The surface this binder covers is built from several helices and the loops beside them, with aliphatic and aromatic side chains lying among polar and charged ones. It belongs to an ArpU family phage transcriptional regulator from Lactobacillus, and the sequence used may represent one domain of that protein.

Target sequence: MKEETRDVNLFLKKDFWHYLNLGGINYNQLSSPQLTFTPNTHSYTNGTEKRLIDDMSEAERSTYIATTIIIAFKDCTDIEGRRHKSILEDYYIKELTNQAVAIRYNLSDWQYKKAKRNALIEFAERFNFWRLKRDCPELPVLTYAETKRKPNNK

The starting design, a helical minibinder of 66 residues: MSIEEKVDRFEREFRAAMERYAAAAPSGEAAERLRERAERAFPKMELIYLLHGEPPEEQFSRFLPQ

The predicted pose of the binder on its target:
């Protein structure tokens, strides 16, 4: 059975928030270290235990998947000269413009495009590693658009 | 410390704390129910650790009151 693939830029723009929302994670929870999760299990009721148990299993799995994505994000490089994690956070999570991010890290337009490209490649690599390590077949295999590298004169 | 070491350490500490709480349960049946509740909470507790740094022992007191 074929593994599904997804472009890493599209994944971060569209699918990322879908998976996080299914896992019970929203923007405020990512941005605020002071907030704690409210336990979801307090809505557990008698009378429909089988149905509730099935729903809770899906919710628990969804949180596990969202956490795996967060782990992959945190596994990205974030040191002087290689601010991959910070660039991705600023652009995809905080939704700053490309120009604002480039200015924040004192990068020219060309330097920023290269850094963002390298950040996306690293995230795809980290994501694919954690997808396998944590056994998350629901997640796609991420790729960066490598088809531009091949010359068309063959 | 690598994120991989943090994840592995959290799971080990989570399971150690779970068994300590289970050992204090009034019966074997209560211990098993506590383990089931803890396993269901694991993804959220792991996420709280990754976002906020709160270790599993501190979280257990809120998720599994005595």
């Amino acid at each position: 059975m074929k593994e599904e693939t997804r472009d890493v830029n599209l994944f971060l723009k569209k699918d990322f928030w879908h998976y996080l929302n299914l896992g019970g994670i929203n923007y405020n929870q990512l941005s605020s270290p002071q907030l704690t999760f409210t336990p979801n299990t307090h809505s557990y009721t008698n009378g429909t235990e089988k149905r509730l148990i099935d729903d809770m299993s899906e919710a628990e799995r969804s949180t596990y998947i969202a956490t795996t994505i967060i782990i992959a994000f945190k596994d990205c490089t974030d040191i002087e000269g290689r601010r991959h994690k910070s660039i991705l956070e600023d652009y995809y999570i905080k939704e700053l413009t490309n120009q604002a991010v480039a200015i924040r890290y004192n990068l020219s337009d060309w330097q920023y495009k290269k850094a963002k490209r390298n950040a996306l490649i690293e995230f795809a690599e980290r994501f694919n590693f954690w997808r396998l390590k944590r056994d998350c077949p629901e997640l796609p295999v991420l790729t960066y658009a490598e088809t531009k590298r091949k010359p068309n004169n063959k | 410390m690598s994120i991989e070491e943090k994840v592995d350490r959290f799971e080990r500490e989570f399971r150690a704390a779970m068994e300590r709480y289970a050992a204090a349960a009034p019966s074997g049946e209560a211990a098993e129910r506590l383990r089931e509740r803890a396993e269901r909470a694991f993804p959220k507790m792991e996420l709280i650790y990754l976002l906020h740094g709160e270790p599993p022992e501190e979280q257990f007191s809120r998720f599994l009151p005595q």

Nothing here rests on a binding experiment; every structure and outcome is computed.

On binder helix 1, I3 rests against target K74, D75 and W130, E4 meets target W130 and K133, and V7 touches target I71. Helix 2 supplies the other main contacts, from R40 to L51. Each design is made from the best so far, called the parent, and compared with it. Substitutions always refer to the binder.

The first design is R40A/K44Q/H52F. In the parent, R40 lies against target M56 and E60, K44 against target F37, and H52 grazes target Q29 and S32. Predicted affinity decreases. The binder shifts, A40 and Q44 make only glancing contacts, and F52 finds no stable partner. Shortening the side chains at 40 and 44 probably costs packing, though the individual effects cannot be separated.

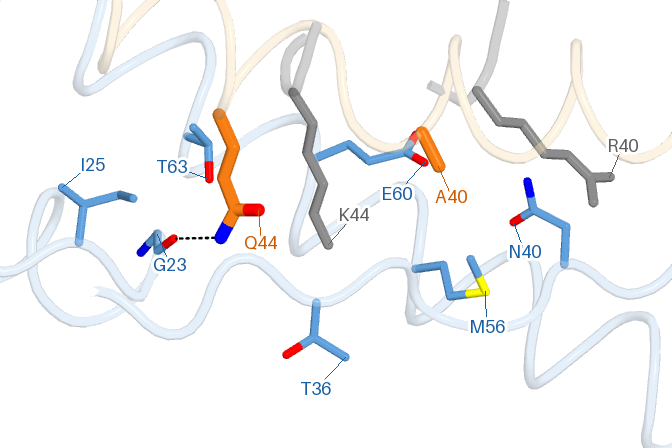
K44Q and R40A near target M56, E60 and T63, with old side chains in gray, new ones in orange and target residues in blue. Here and below, any dashes link polar atoms that lie close in one sampled model; the discussion ignores those that don't recur across predictions.

A38S/H52F/S61D changes the histidine near target Q29 and S32, along with two residues that make no lasting contact. The calculation disfavors it. F52 now lies along target L30, S31, S32 and P33, so the contacts offer no explanation for the decline.

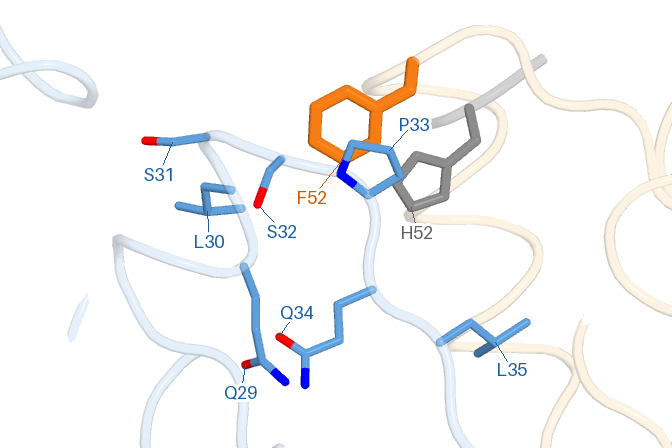
H52F beside the target segment from Q29 to L35.

L50Q replaces a leucine that touches target I71 and K74 and makes a backbone hydrogen bond to the latter. Predicted affinity increases, and this design becomes the parent. Q50 keeps the hydrogen bond and the contact with target I71. The binder repositions, with its L47 leaving target I70 and its R40 forming a salt bridge to target E60. The gain may owe more to this placement than to glutamine itself.

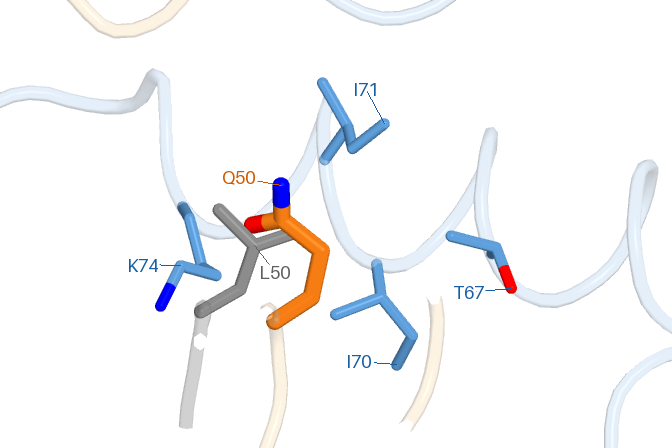
L50Q among target T67, I70, I71 and K74.

In R40E/E46L/R62M, the old R40 contacts target M56 and E60, while E46 rests on target T67 and pairs with target R134; R62 has no regular partner. The combination is expected to reduce affinity sharply. The binder can no longer be placed reliably. A likely cause is the removal of both salt bridges, with a negative charge now facing target E60.

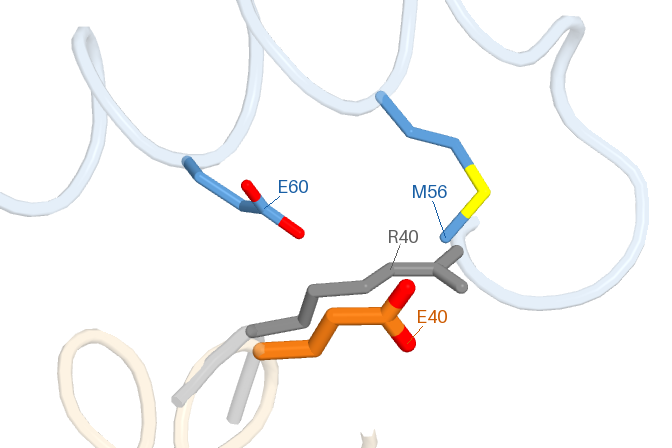
R40E overlaid on the parent's pose, near target M56 and E60.

E4S/R40Y/I48L alters the same arginine, the glutamate that touches target W130 and pairs with target K133, and an isoleucine without steady contact. It is strongly disfavored by the calculation. No dependable binding mode emerges. Neither serine nor tyrosine can sustain the original charge pairing, which may explain the loss.

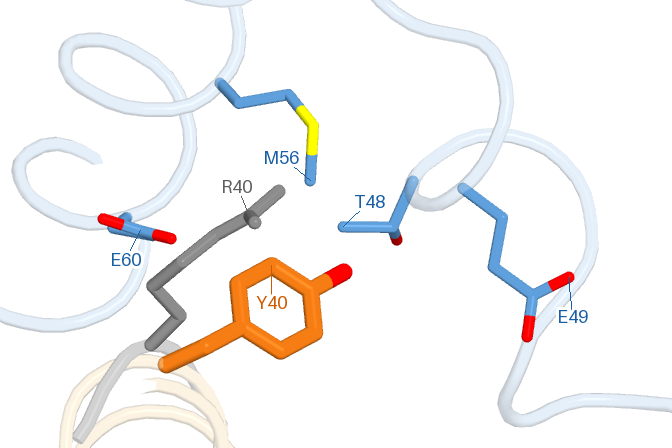
R40Y superposed on the parent's pose, with target T48, E49, M56 and E60.

K44Y exchanges a lysine that, in this parent, only brushes target T63. Predicted affinity decreases greatly. Yet the tyrosine lies against target F37, P39, E60 and T63, and binder H52 gains packing and a hydrogen bond to the backbone of target L35. These added contacts do not account for the result.

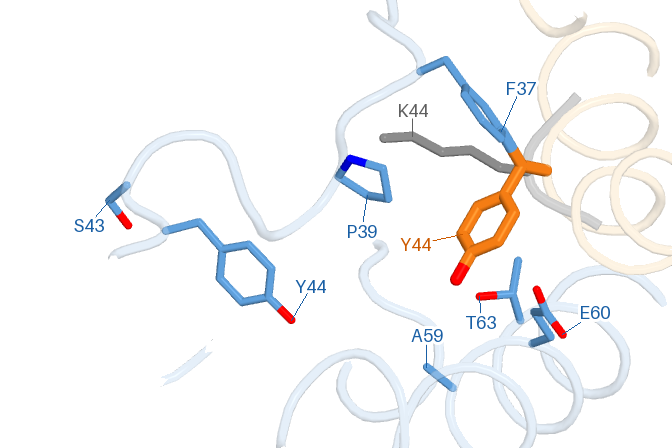
K44Y with target F37, P39, E60 and T63.

E46L/R62Y/F63V changes the glutamate that meets target T67 and R134, plus two helix 3 residues with no consistent target contact. A large reduction in affinity is expected. The binder's placement becomes uncertain, as in the earlier design containing E46L. That points to the salt bridge with target R134, although E46L is never tested alone.

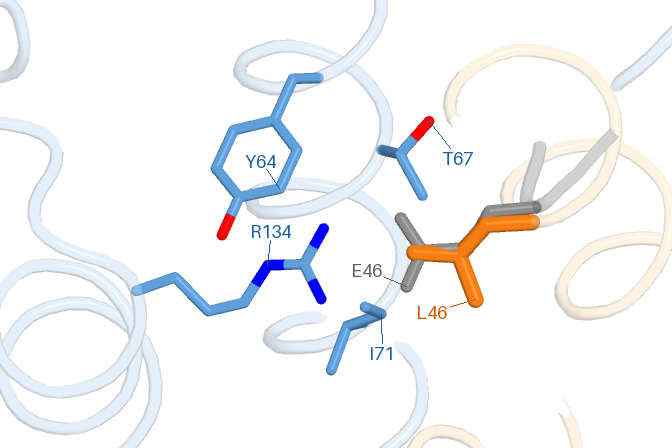
E46L laid over the parent's pose, near target Y64, T67, I71 and R134.

K6R/K44Y/Q50L replaces a lysine with no steady contact, the lysine that brushes target T63, and the glutamine beside target I71 and K74. The calculation favors this design, and all three substitutions pass into the new parent. The binder shifts, and Y44 settles among target G23, I25, F37, P39, E60 and T63, hydrogen bonding to T63 and the backbone of G23. Binder L50 covers target I70 and I71, L47 regains target I70, and P43 gains a backbone hydrogen bond to target T67.

Context matters here, since K44Y alone is strongly disfavored. Leucine at 50 plausibly supports a placement in which the tyrosine can both bury its ring and satisfy its hydroxyl group. A contribution from K6R cannot be excluded.

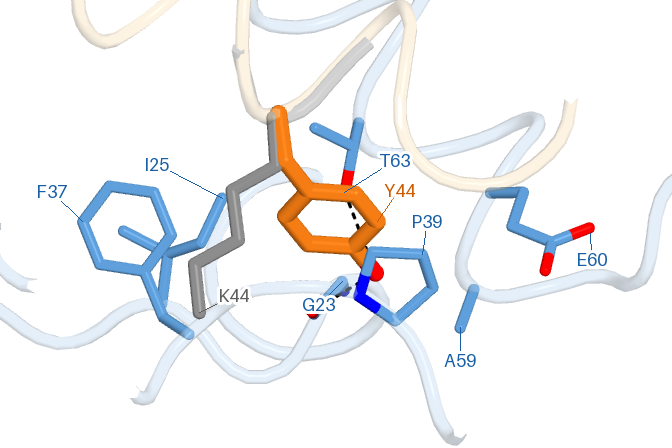
K44Y near target G23, I25, F37 and T63, with the previous binder laid onto the new pose.

Y44F removes just the hydroxyl from the tyrosine bonded to target G23 and T63. Predicted affinity decreases steeply. The ring keeps only target F37 and T63 as neighbors, and binder L50 loses target I70. This clean comparison suggests that the hydroxyl holds the ring in place and helps seat the helix.

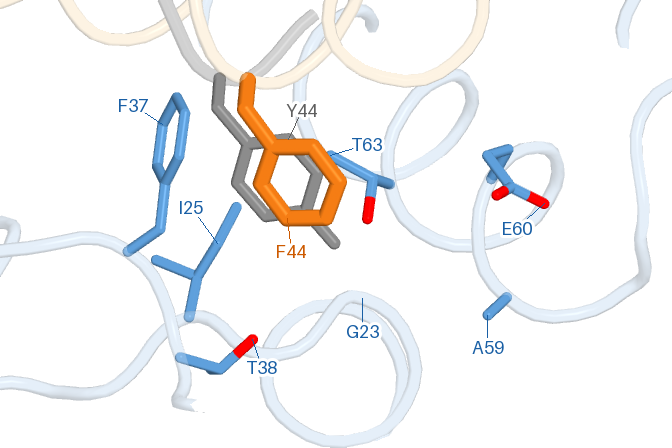
Y44F with target G23, I25, F37 and T63.

E39L/Y44K/Q59M returns lysine to the tyrosine's site between target G23 and T63 and changes two residues without stable contacts. The calculation weighs heavily against it. K44 reaches only target F37, binder L50 and L51 both lose target I70, and I3 loses target W130. A flexible lysine apparently cannot fill the space as the ring does.

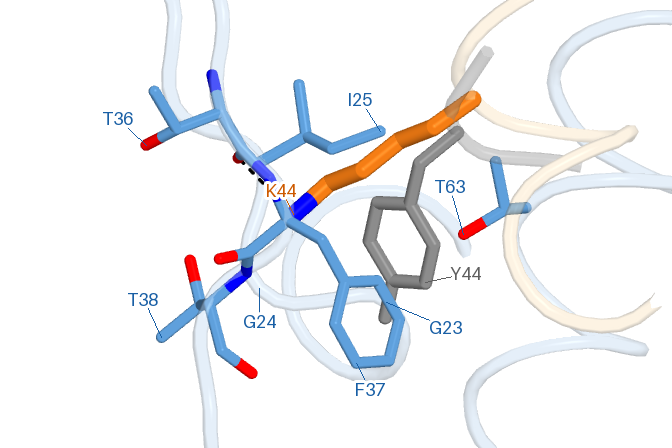
Y44K near target G23, I25, F37 and T63.

R37Q/R40H/L47Q involves an arginine with no regular partner, the arginine paired with target E60, and the leucine on target I25 and I70. Affinity is expected to fall substantially. The model gives no trustworthy pose. Glutamine would bring a polar amide to a hydrophobic patch, and histidine is shorter than arginine and mostly neutral, so either could be responsible.

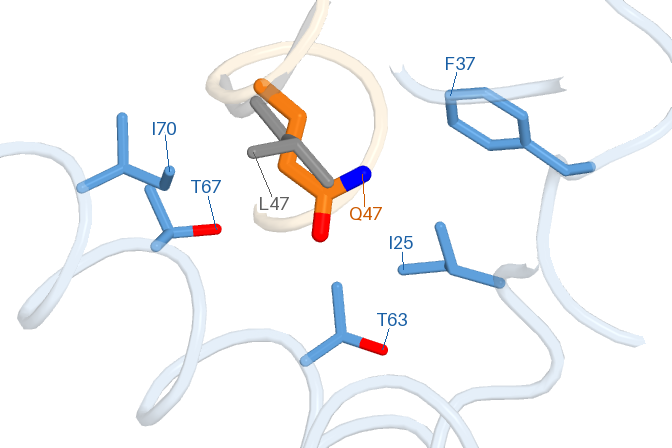
L47Q overlaid on the parent's pose, among target I25, F37, T63, T67 and I70.

Y44L puts an aliphatic side chain where the tyrosine touches target I25, F37 and P39 and bonds to target G23 and T63. Predicted affinity decreases by a wide margin. The complex is too uncertain for contacts to be read. Hydrophobicity alone seems insufficient at a site that suits a long, flat side chain with a polar tip.

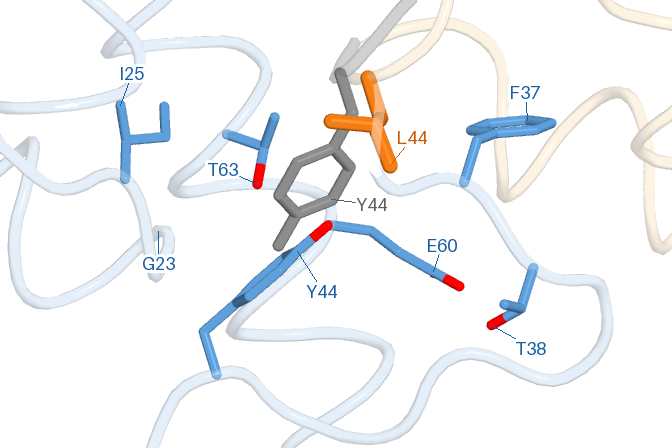
Y44L with target G23, I25, F37, E60 and T63.

I3E/E32P/R40H changes the isoleucine on target K74, D75 and W130, a glutamate that skims target T48, and the arginine paired with target E60. This design is strongly disfavored by the calculation. H40 makes a hydrogen bond in place of the salt bridge, and E3 loses target W130. The binder moves, gaining some contacts, including a salt bridge from its D8 to target K133, but Y44 no longer packs against target G23 and I25. Proline may also distort helix 2, so several causes are plausible.

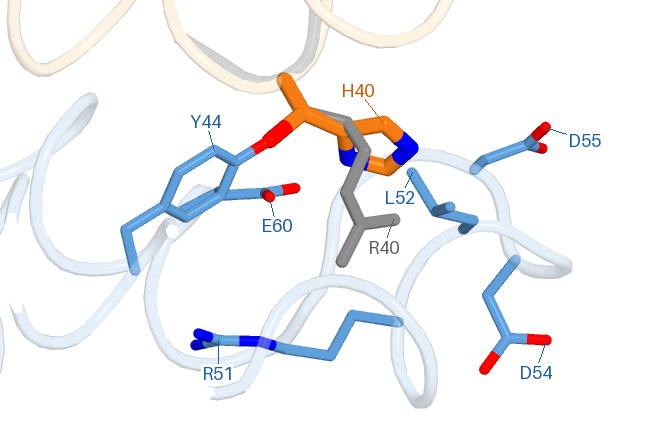
R40H near target D54, D55 and E60, with the parent laid onto the new pose.

In D8E/Y44A/H52F, the old D8 has no lasting contact, Y44 occupies its site by target G23 and T63, and H52 lies on target S32 and P33. The calculation predicts a large decrease in affinity. A44 touches only target F37, while F52 meets target L30 and P33. Loss of the tyrosine is the likeliest cause, given the single substitutions at 44.

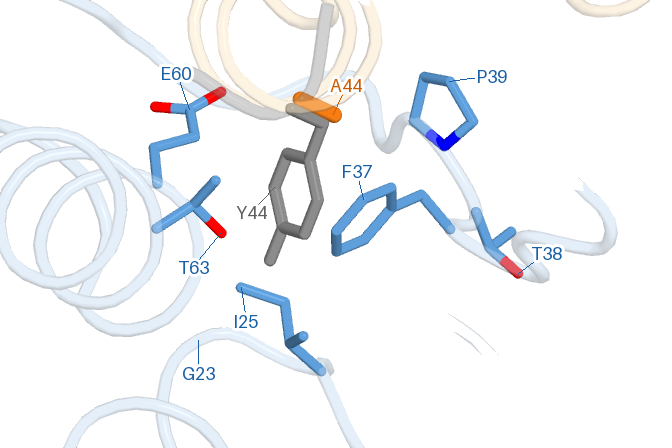
Y44A among target G23, I25, F37, P39 and T63.

R40Q/I48V/F63V replaces residues that contact target E60, F37 and T38, respectively. It is expected to reduce affinity greatly. Q40 merely grazes the target, V48 meets target L35 instead, and V63 loses contact. Binder A41 gains target F37, but Y44 parts from target E60 and L50 from target I70. The missing charge and the smaller hydrophobic side chains may all contribute.

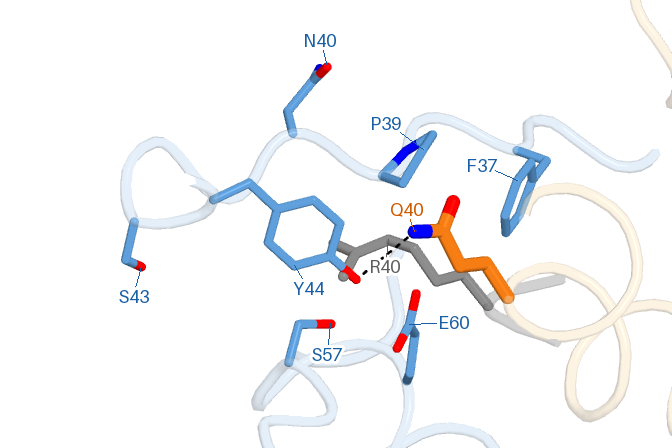
R40Q beside target F37, P39 and E60.

A41S adds a hydroxyl to an alanine in faint contact with target P39. Predicted affinity decreases sharply. S41 has no stable partner, binder Y44 loses packing against target G23 and E60, and L50 leaves target I70. Serine is more polar and less suited to a helix than alanine, and it may unsettle the tyrosine one turn away.

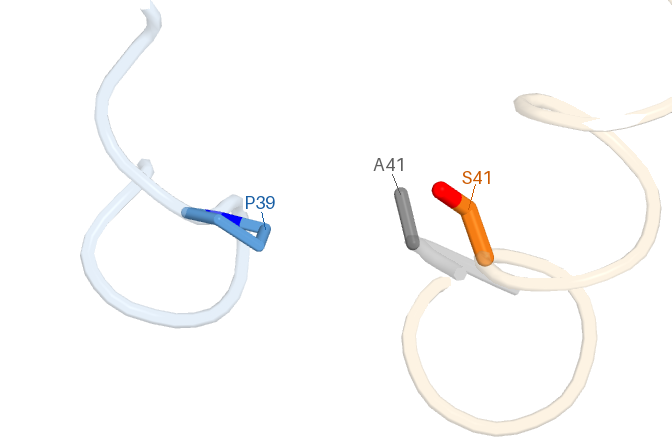
A41S next to target P39.

R62M replaces a helix 3 arginine that just reaches target L35. The substitution is disfavored by the calculation. Methionine settles against that leucine, but binder Y44 loses its packing with target G23. A gain at the edge may thus come at the expense of the central fit.

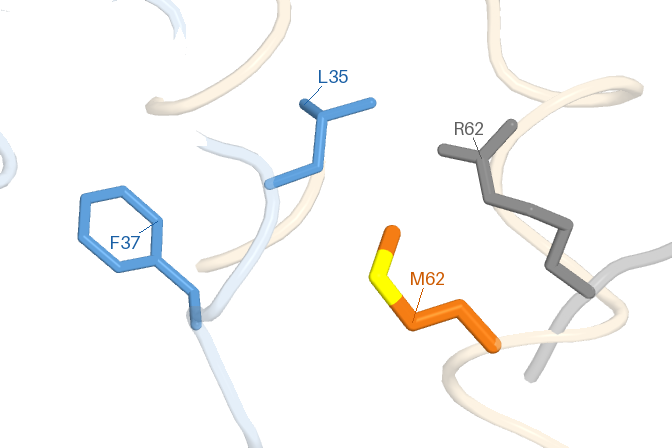
R62M near target L35 and F37, with the parent laid onto the new pose.

A22V/A41S/Y44A changes an alanine without regular contact, the alanine near target P39, and the tyrosine bonded to target G23 and T63. A large loss of affinity is predicted. A44 retains only target F37, and the binder shifts: P43 loses its hydrogen bond to target T67, I48 leaves target F37, and L50 leaves target I70. Earlier designs suggest that the substitutions at 41 and 44 could both be responsible.

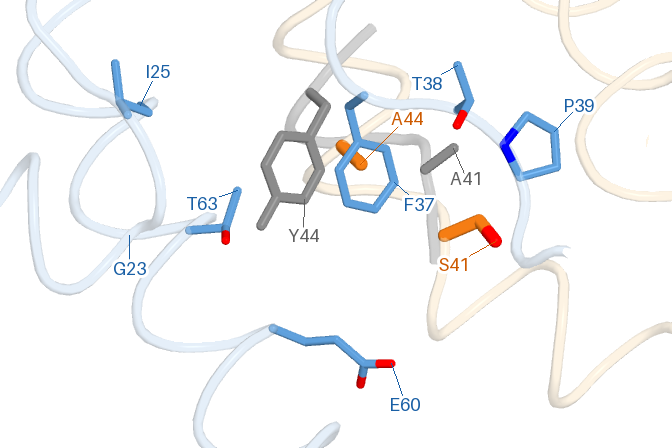
Y44A and A41S with target G23, I25, F37, P39 and T63.

The best design overall is the one produced by K6R/K44Y/Q50L. Because Q50L reverses L50Q, it differs from the start only by K6R/K44Y, yet its predicted affinity is much higher and its interface is modelled with confidence.

Final sequence: MSIEERVDRFEREFRAAMERYAAAAPSGEAAERLRERAERAFPYMELIYLLHGEPPEEQFSRFLPQ

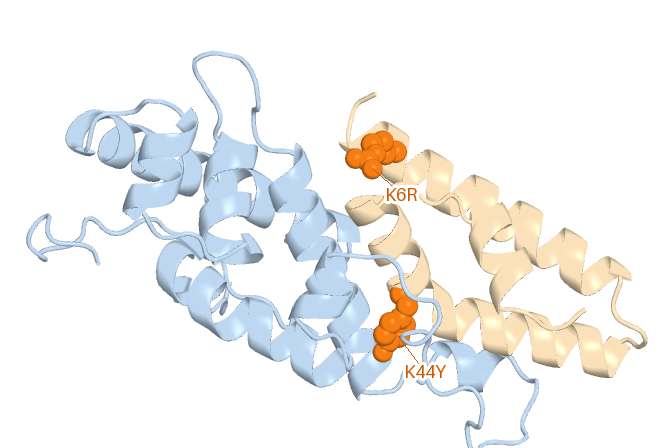
The final complex, with the target in pale blue, the binder in pale orange and the side chains changed by K6R/K44Y as orange spheres.

For this target, the predictions favor an interface carried mainly by binder helix 2. Position 44 calls for tyrosine, its ring against target I25, F37 and P39 and its hydroxyl within reach of target G23 and T63. That preference appears alongside L50 and R6, and is absent with Q50 and K6. Hydrophobic side chains at binder 47, 48, 50 and 51 cover target I25, L30, F37, I70 and I71, while binder P43 fits against target T63 and Y64. On helix 1, I3, E4 and V7 cover the patch around target I71 and W130.

The calculations also favor keeping arginine at 40 opposite target E60 and glutamate at 46 opposite target R134, although that evidence comes from combined substitutions, as does the case against polar residues at 3 and 47. Single substitutions argue directly against phenylalanine or leucine at 44, serine at 41 and methionine at 62. Extra contacts at the rim bring no predicted benefit in these designs when the central tyrosine loses its fit.